Designing a minibinder against an aphid FLYWCH-type domain-containing protein

The surface covered by the binder in this study is made up of short stretches of strand, their adjoining loops and part of a helix. It belongs to a FLYWCH-type domain-containing protein from Aphidinae, and the binder is a helical minibinder of 67 residues.

Target sequence: MEIVKTNNGGNKICFNGHMYVIKHLGKNKITWCCMKASFLKCTGTMYTELQHDNPVEKNPHYHLPDKEEIKVTKCIQKMKDQVTSSRMINPVEIFTENVSQIETATKDRMPTEDPVKRMLRRQRSKNCPINSTMIEARR

Starting binder sequence: SFIRKLIYLMAEYDDDILREIAKKLSKEEKKEIMEEINKIVANNEDISDETYKKFQRLLKILAKFMQ

The two are predicted to dock like this:
């Protein structure tokens, strides 16, 4: 069994096929809640130590693991990391390259190009809001 | 394991039977079953769509009686 961490902001963790976000940062432990808590009314919760060690599931999830959703989430996170690390590659190229590398089943679950492009431009602007020439080039 | 065998058997029951079972199970027993269902699906790359839907249905019924 392995904890899969997404390093964008340090706020997401994968454990036993479920995705979690931080609910509370305590003195000695982190309380994680299901990423779908609001959307599906899921009460799945987990605790870890501050270094993300020793995961302990507390409340069960009200929905099954969805492996394709996890693959999509990881793919989108990879795109976000790429758009943050390079200001020269436009969002269309990032989307096309990453989608070309995933399986058909995962492609069928991906958002379409336009929403992802907008998300990537927003991510880039947050990290470098003053470069208007880069914004125009993304078109 | 016994819980895993129980899950596969329960997945074949009608909703009315499952609701009666869910009412009789303790909260801890329901939690244990729900956790095991999630582990079965998480560890099985090749789970059939039919089994996935049966487990999803079973999970939803158990969750309803956790309240």
């Amino acid at each position: 069994m392995e904890i899969v961490k997404t390093n964008n902001g340090g706020n997401k963790i994968c454990f036993n096929g479920h995705m979690y976000v931080i609910k509370h940062l305590g003195k000695n432990k982190i309380t994680w809640c299901c990423m779908k808590a609001s959307f599906l009314k899921c009460t799945g919760t987990m605790y870890t130590e501050l270094q993300h060690d020793n995961p302990v599931e507390k409340n069960p999830h009200y929905h099954l693991p969805d492996k394709e959703e996890i693959k999509v989430t990881k793919c989108i996170q990879k795109m976000k990391d790429q758009v943050t690390s390079s200001r020269m590659i436009n969002p269309v190229e990032i989307f096309t390259e990453n989608v070309s590398q995933i399986e058909t089943a995962t492609k069928d679950r991906m958002p379409t190009e336009d929403p992802v492009k907008r998300m990537l431009r927003r991510q880039r602007s947050k990290n470098c809001p003053i470069n208007s020439t880069m914004i125009e080039a993304r078109r | 394991s016994f819980i895993r065998k129980l899950i596969y058997l329960m997945a074949e029951y009608d909703d009315d039977i499952l609701r009666e079972i869910a009412k009789k199970l303790s909260k801890e027993e329901k939690k244990e079953i729900m956790e095991e269902i999630n582990k079965i699906v998480a560890n099985n790359e090749d789970i059939s769509d039919e089994t996935y839907k049966k487990f999803q249905r079973l999970l939803k019924i158990l969750a309803k009686f956790m309240q």

Every gain, loss and tie described here, like every structure, is computed rather than measured. Each variant makes its changes to the best binder so far, called the baseline, and is compared with it. The first baseline is the starting binder, which has no reliable modelled position on the target.

What happens with R19->K + A42->I? The variant ranks about level with the baseline and is not kept. One change preserves a positive charge in helix 2, and the other adds a branched hydrophobic side chain to helix 3. The binder's placement stays uncertain, so neither can be assigned a contact.

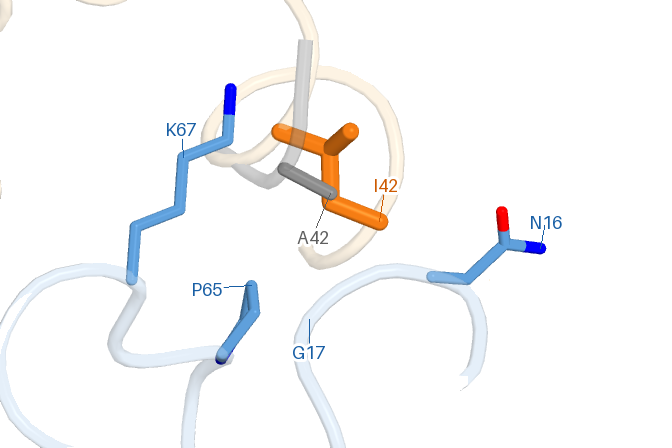
A42->I near target N16, G17, P65 and K67, with the old side chain in gray, the new one in orange and target residues in blue. These views use one predicted model apiece and draw its polar contacts as dashes; a bond that most other predictions lack is treated as absent in the text.

How does E45->P + D49->R fare? It underperforms in silico. Proline stiffens a loop, while arginine reverses a charge in helix 4. Without a dependable model of the complex, the cause of the loss is unknown.

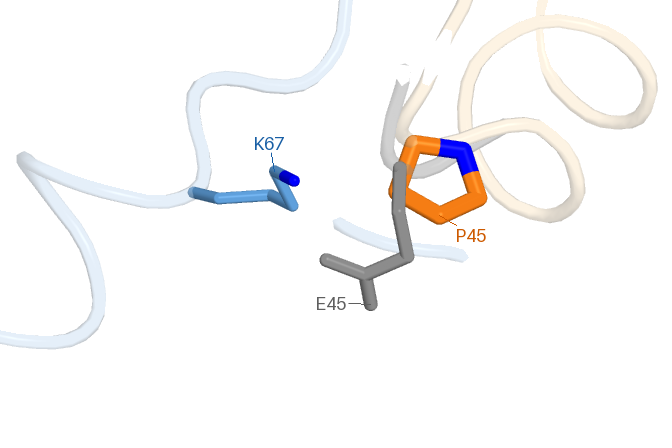
E45->P beside target K67.

What is the effect of F2->M + I33->L? Predicted binding is essentially unchanged, and the baseline stays. Both changes, in helices 1 and 3, exchange one hydrophobic side chain for another, and the binder still has no settled place on the target.

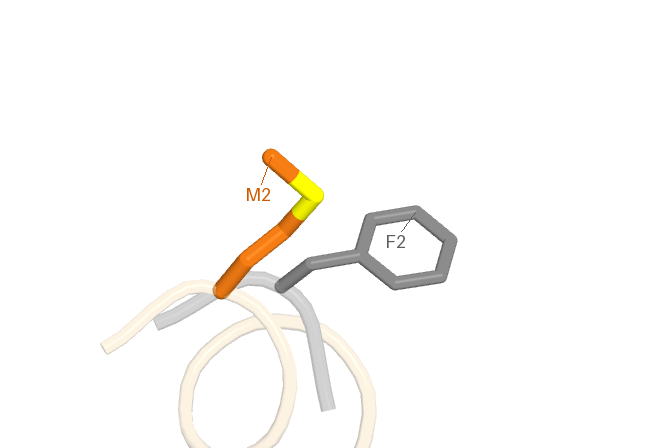
F2->M, with no target residue near enough to be drawn.

Where does A42->S + M66->Q rank? It ranks lower. A small hydroxyl group appears in helix 3, and an amide replaces methionine near the end of the chain. Both positions become more polar, but there are no trustworthy contacts to connect that with the result.

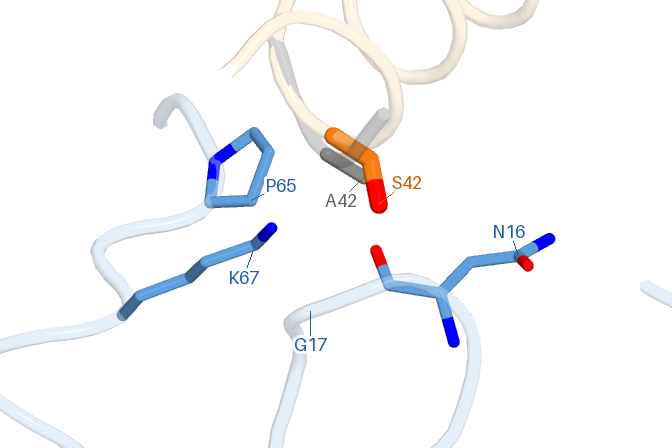
A42->S with target N16, G17, P65 and K67.

What comes of A42->E + N44->V? Predicted binding is weaker. Helix 3 gains a negative charge, and the following loop trades a polar amide for a branched hydrophobic group. The docking is too uncertain to show which change matters.

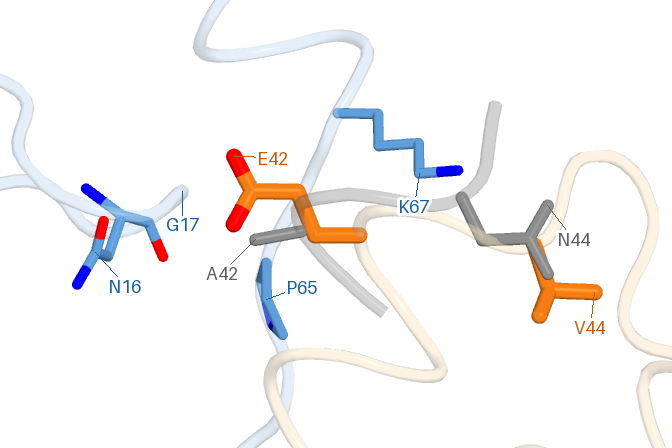
A42->E + N44->V near target N16, G17, P65 and K67.

How does N38->M + V41->E compare with the baseline? The variant underperforms in silico. On neighbouring turns of helix 3, a polar position becomes hydrophobic and a hydrophobic one becomes charged. No well-defined interface is available to explain the drop.

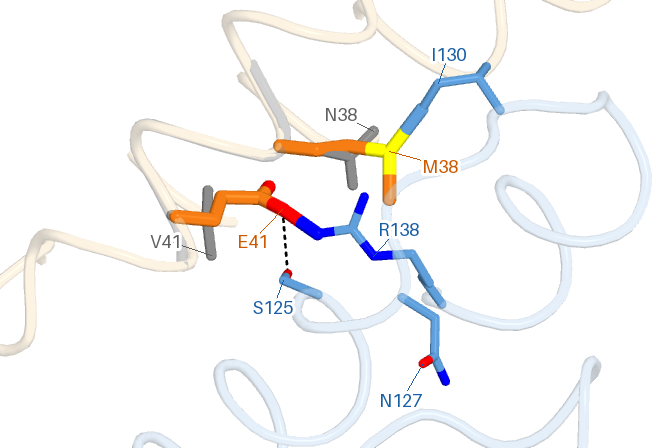
N38->M + V41->E, with the old binder laid onto the new pose, near target S125, N127, I130 and R138.

What does K31->I + Q56->E do? It roughly ties with the baseline in silico and is set aside. Helix 3 loses a positive charge and helix 4 gains a negative one, leaving the binder's position as doubtful as before.

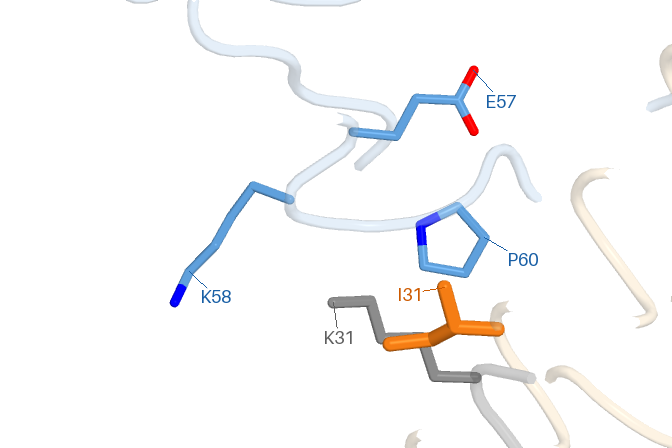
K31->I with target E57, K58 and P60.

How does the binder respond to V41->F + Y52->F? It ranks lower. The first change puts a bulky ring on helix 3, and the second removes a hydroxyl from a ring on helix 4. Their contacts cannot be read with any confidence.

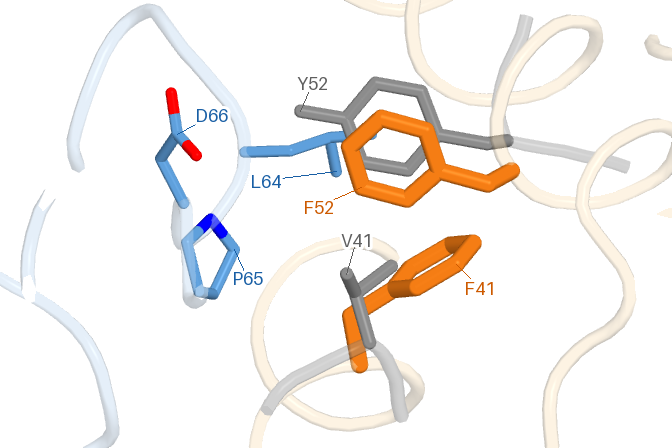
V41->F + Y52->F beside target L64, P65 and D66.

What follows from K39->M + A63->G? Predicted binding weakens. Methionine removes a charge from helix 3, and glycine enters helix 4. Glycine tends to destabilize helices, which might contribute, though the interface remains unresolved.

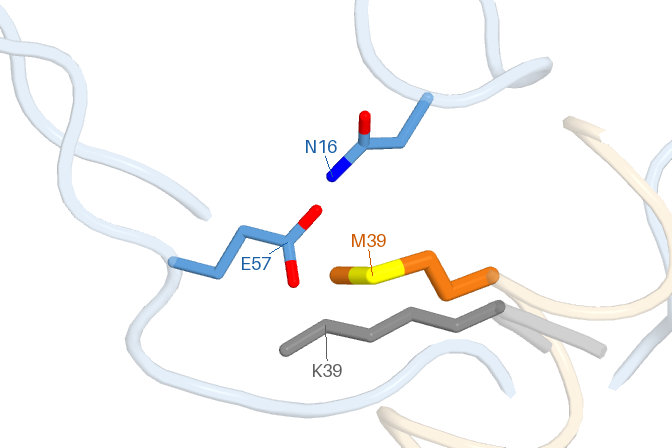
K39->M near target N16 and E57.

Where does M34->E + A63->V stand? It underperforms in silico, so the starting binder remains the baseline. A hydrophobic side chain in helix 3 becomes acidic, and helix 4 receives valine, which suits helices less well than alanine. Either could be costly, but the uncertain placement offers no way to tell.

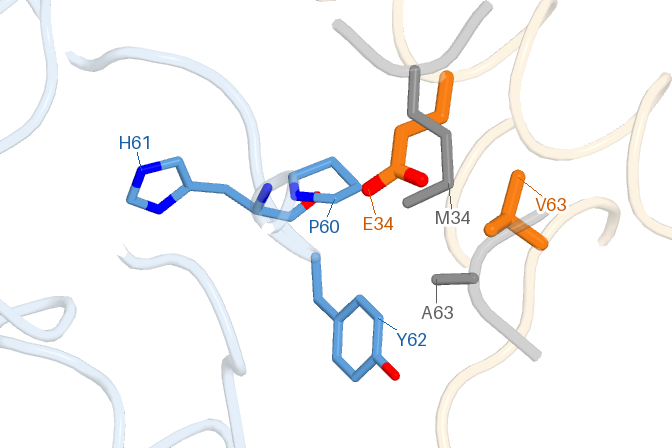
M34->E + A63->V with target P60, H61 and Y62.

What happens with A42->W + E45->P? The variant outperforms the baseline in silico by a wide margin, and both changes are carried forward. The binder now has a well-defined position. Its W42, in helix 3, rests against target E2, N16, G17, I70, T73 and K74, and forms a backbone hydrogen bond with K74. In the adjoining binder loop, P45 lies against target I70, K71 and K74.

Tryptophan's broad ring seems well suited to spanning the target's loop and helix, while proline may steady the binder loop and give isoleucine and the lysine stems a nonpolar surface to meet. Variants with the smaller isoleucine, serine or glutamate at position 42 bring no gain, and neither does P45 alongside D49->R. That hints at a role for tryptophan, but neither change is tested alone, so the credit belongs to the pair.

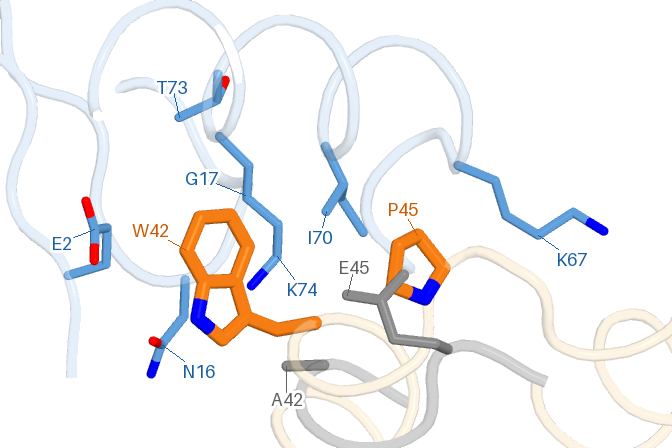
A42->W + E45->P among target E2, N16, G17, K67, I70, T73 and K74.

How does E35->F + D46->N fare? Predicted binding is stronger, and this variant becomes the baseline. In helix 3, binder E35 holds a negative charge close to target E57. F35 removes that likely repulsion and lays a ring against target E57, N59 and P60. In the loop, the salt bridge from binder D46 to target K71 gives way to a hydrogen bond from N46.

Elsewhere, binder K31 and W42 gain hydrogen bonds to target N16 and N59, with K31 reaching N59 and W42 reaching N16. W42 loses touch with target E2, and binder N38 gives up its contact with target P65 and its hydrogen bond to the N16 backbone. Relief of the charge clash is a plausible reason for the gain, although it cannot be separated from the other shifts.

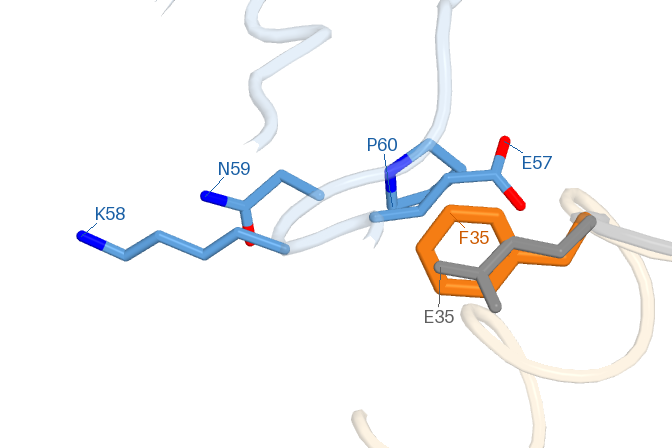
E35->F beside target E57, K58, N59 and P60.

What is the effect of K31->I + W42->Y? The variant ranks lower and is dropped. In helix 3, binder I31 still touches target P60 but cannot make lysine's hydrogen bond to target N59. Binder Y42 keeps contact with target N16, I70 and K74, along with the backbone hydrogen bond, yet loses G17, T73 and the hydrogen bond to N16.

The smaller ring appears to cover this patch less fully, and a new contact between binder M66 and target Y62 does not make up the difference. K31->I is also part of an earlier neutral variant, but that binder has no defined interface, so either change may matter here.

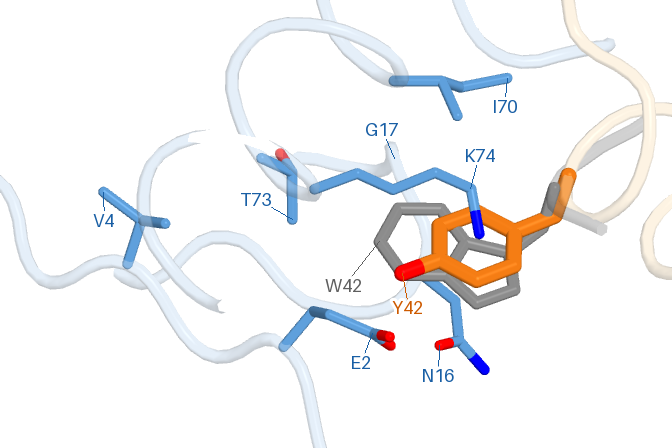
W42->Y with target E2, V4, N16, G17, I70, T73 and K74.

What comes of F35->M + S48->A? It underperforms in silico, and the baseline holds. Binder M35 meets the same target residues as F35, namely E57, N59 and P60, while loop position 48 only grazes target K67 with either side chain. Binder V41 loses its contact with target P65. A rigid ring may fit better than flexible methionine, but such similar contacts explain little.

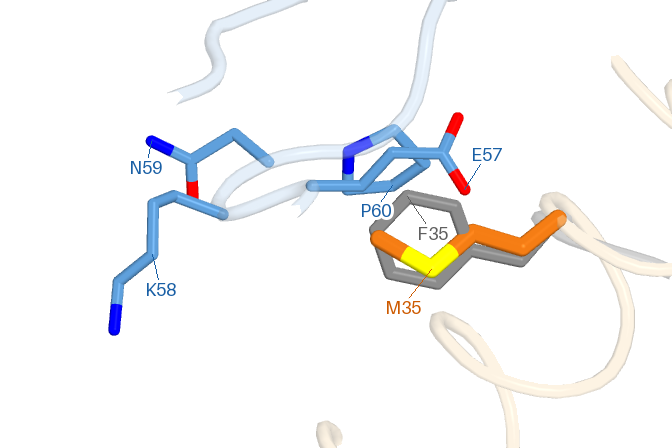
F35->M near target E57, K58, N59 and P60.

How does N43->Y + Y52->F compare? Its predicted binding is weaker, and neither change is kept. In helix 3, binder N43 only brushes target K74, whereas Y43 forms a hydrogen bond to target N16. Meanwhile, binder W42 loses its own hydrogen bond to N16 and its contact with target T73, and binder P45 parts from target I70.

In helix 4, binder Y52 lies against target L64 and K67 and hydrogen-bonds to the backbone of P65. F52, lacking the hydroxyl, retains only L64. Both variants containing Y52->F rank lower, which fits a useful role for that hydroxyl, but competition between Y43 and W42 could also account for this loss.

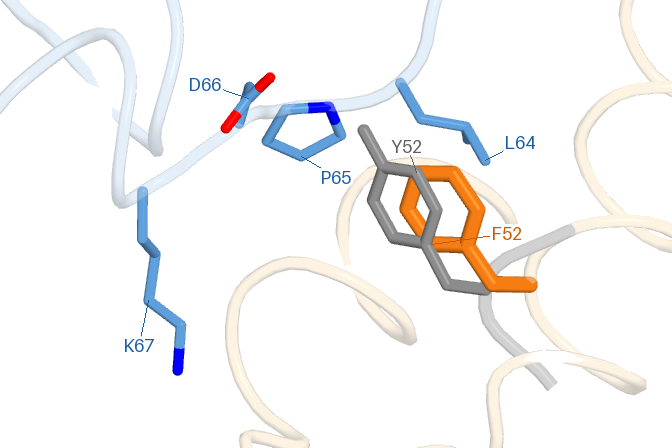
Y52->F beside target L64, P65, D66 and K67.

What does N46->Q + S48->Q do? The ranking is about the same, so the baseline is retained. The hydrogen bond from binder N46 to target K71 fades to a glancing contact with the longer Q46, and binder Q48, like serine, hardly reaches target K67. These loop positions appear tolerant, and that hydrogen bond may contribute little.

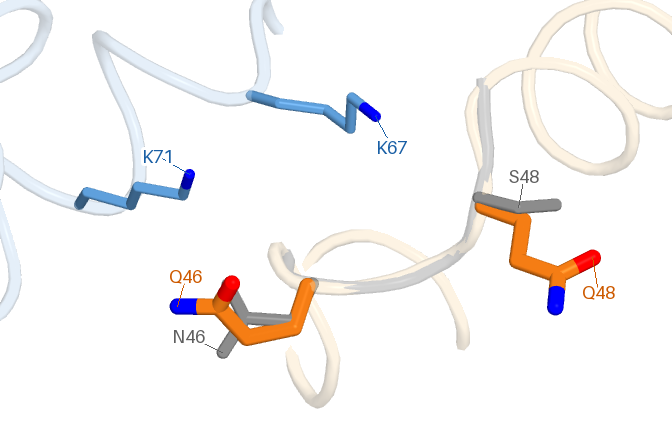
N46->Q + S48->Q with target K67 and K71.

The best design overall carries E35->F + A42->W + E45->P + D46->N. It ranks far higher than the starting binder, and its interface is predicted with confidence.

Final binder sequence: SFIRKLIYLMAEYDDDILREIAKKLSKEEKKEIMFEINKIVWNNPNISDETYKKFQRLLKILAKFMQ

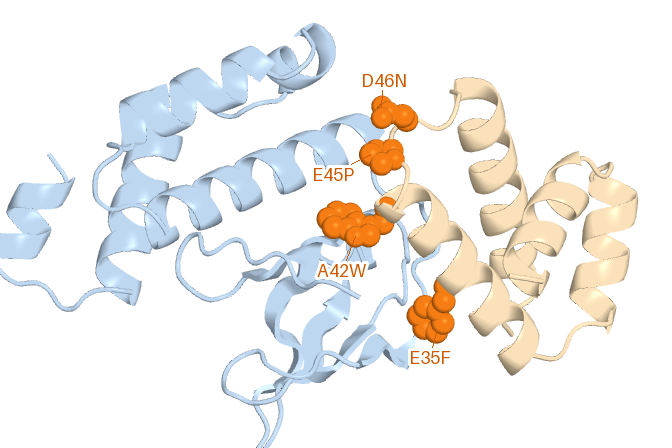
The whole final complex, with the target in pale blue, the binder in pale orange and the side chains that differ from the start as orange spheres.

What does this target want from a binder? The predictions favor a large aromatic side chain at binder position 42 together with proline at 45, so that tryptophan covers target N16 and G17 and both residues meet the target helix around I70. They also favor phenylalanine at binder position 35, against target E57, N59 and P60, in combination with a neutral amide at 46.

Unchanged residues carry the rest of the modelled interface. Binder M34, V41, L59 and A63 offer hydrophobic surface to the target loop from P60 to P65, joined by Q56 and by Y52, whose hydroxyl reaches the target backbone. Among the polar contacts, binder K31 hydrogen-bonds to target N59 and binder N38 to target H18, while target K67 takes a salt bridge from binder D49 and a backbone hydrogen bond from binder I47.

Because every variant carries paired changes, advice on single positions is an inference. Within that limit, the predictions favor avoiding a negative charge facing target E57, a smaller side chain at binder position 42, methionine in place of the ring at 35, a bulky competitor at 43 and loss of the hydroxyl at 52.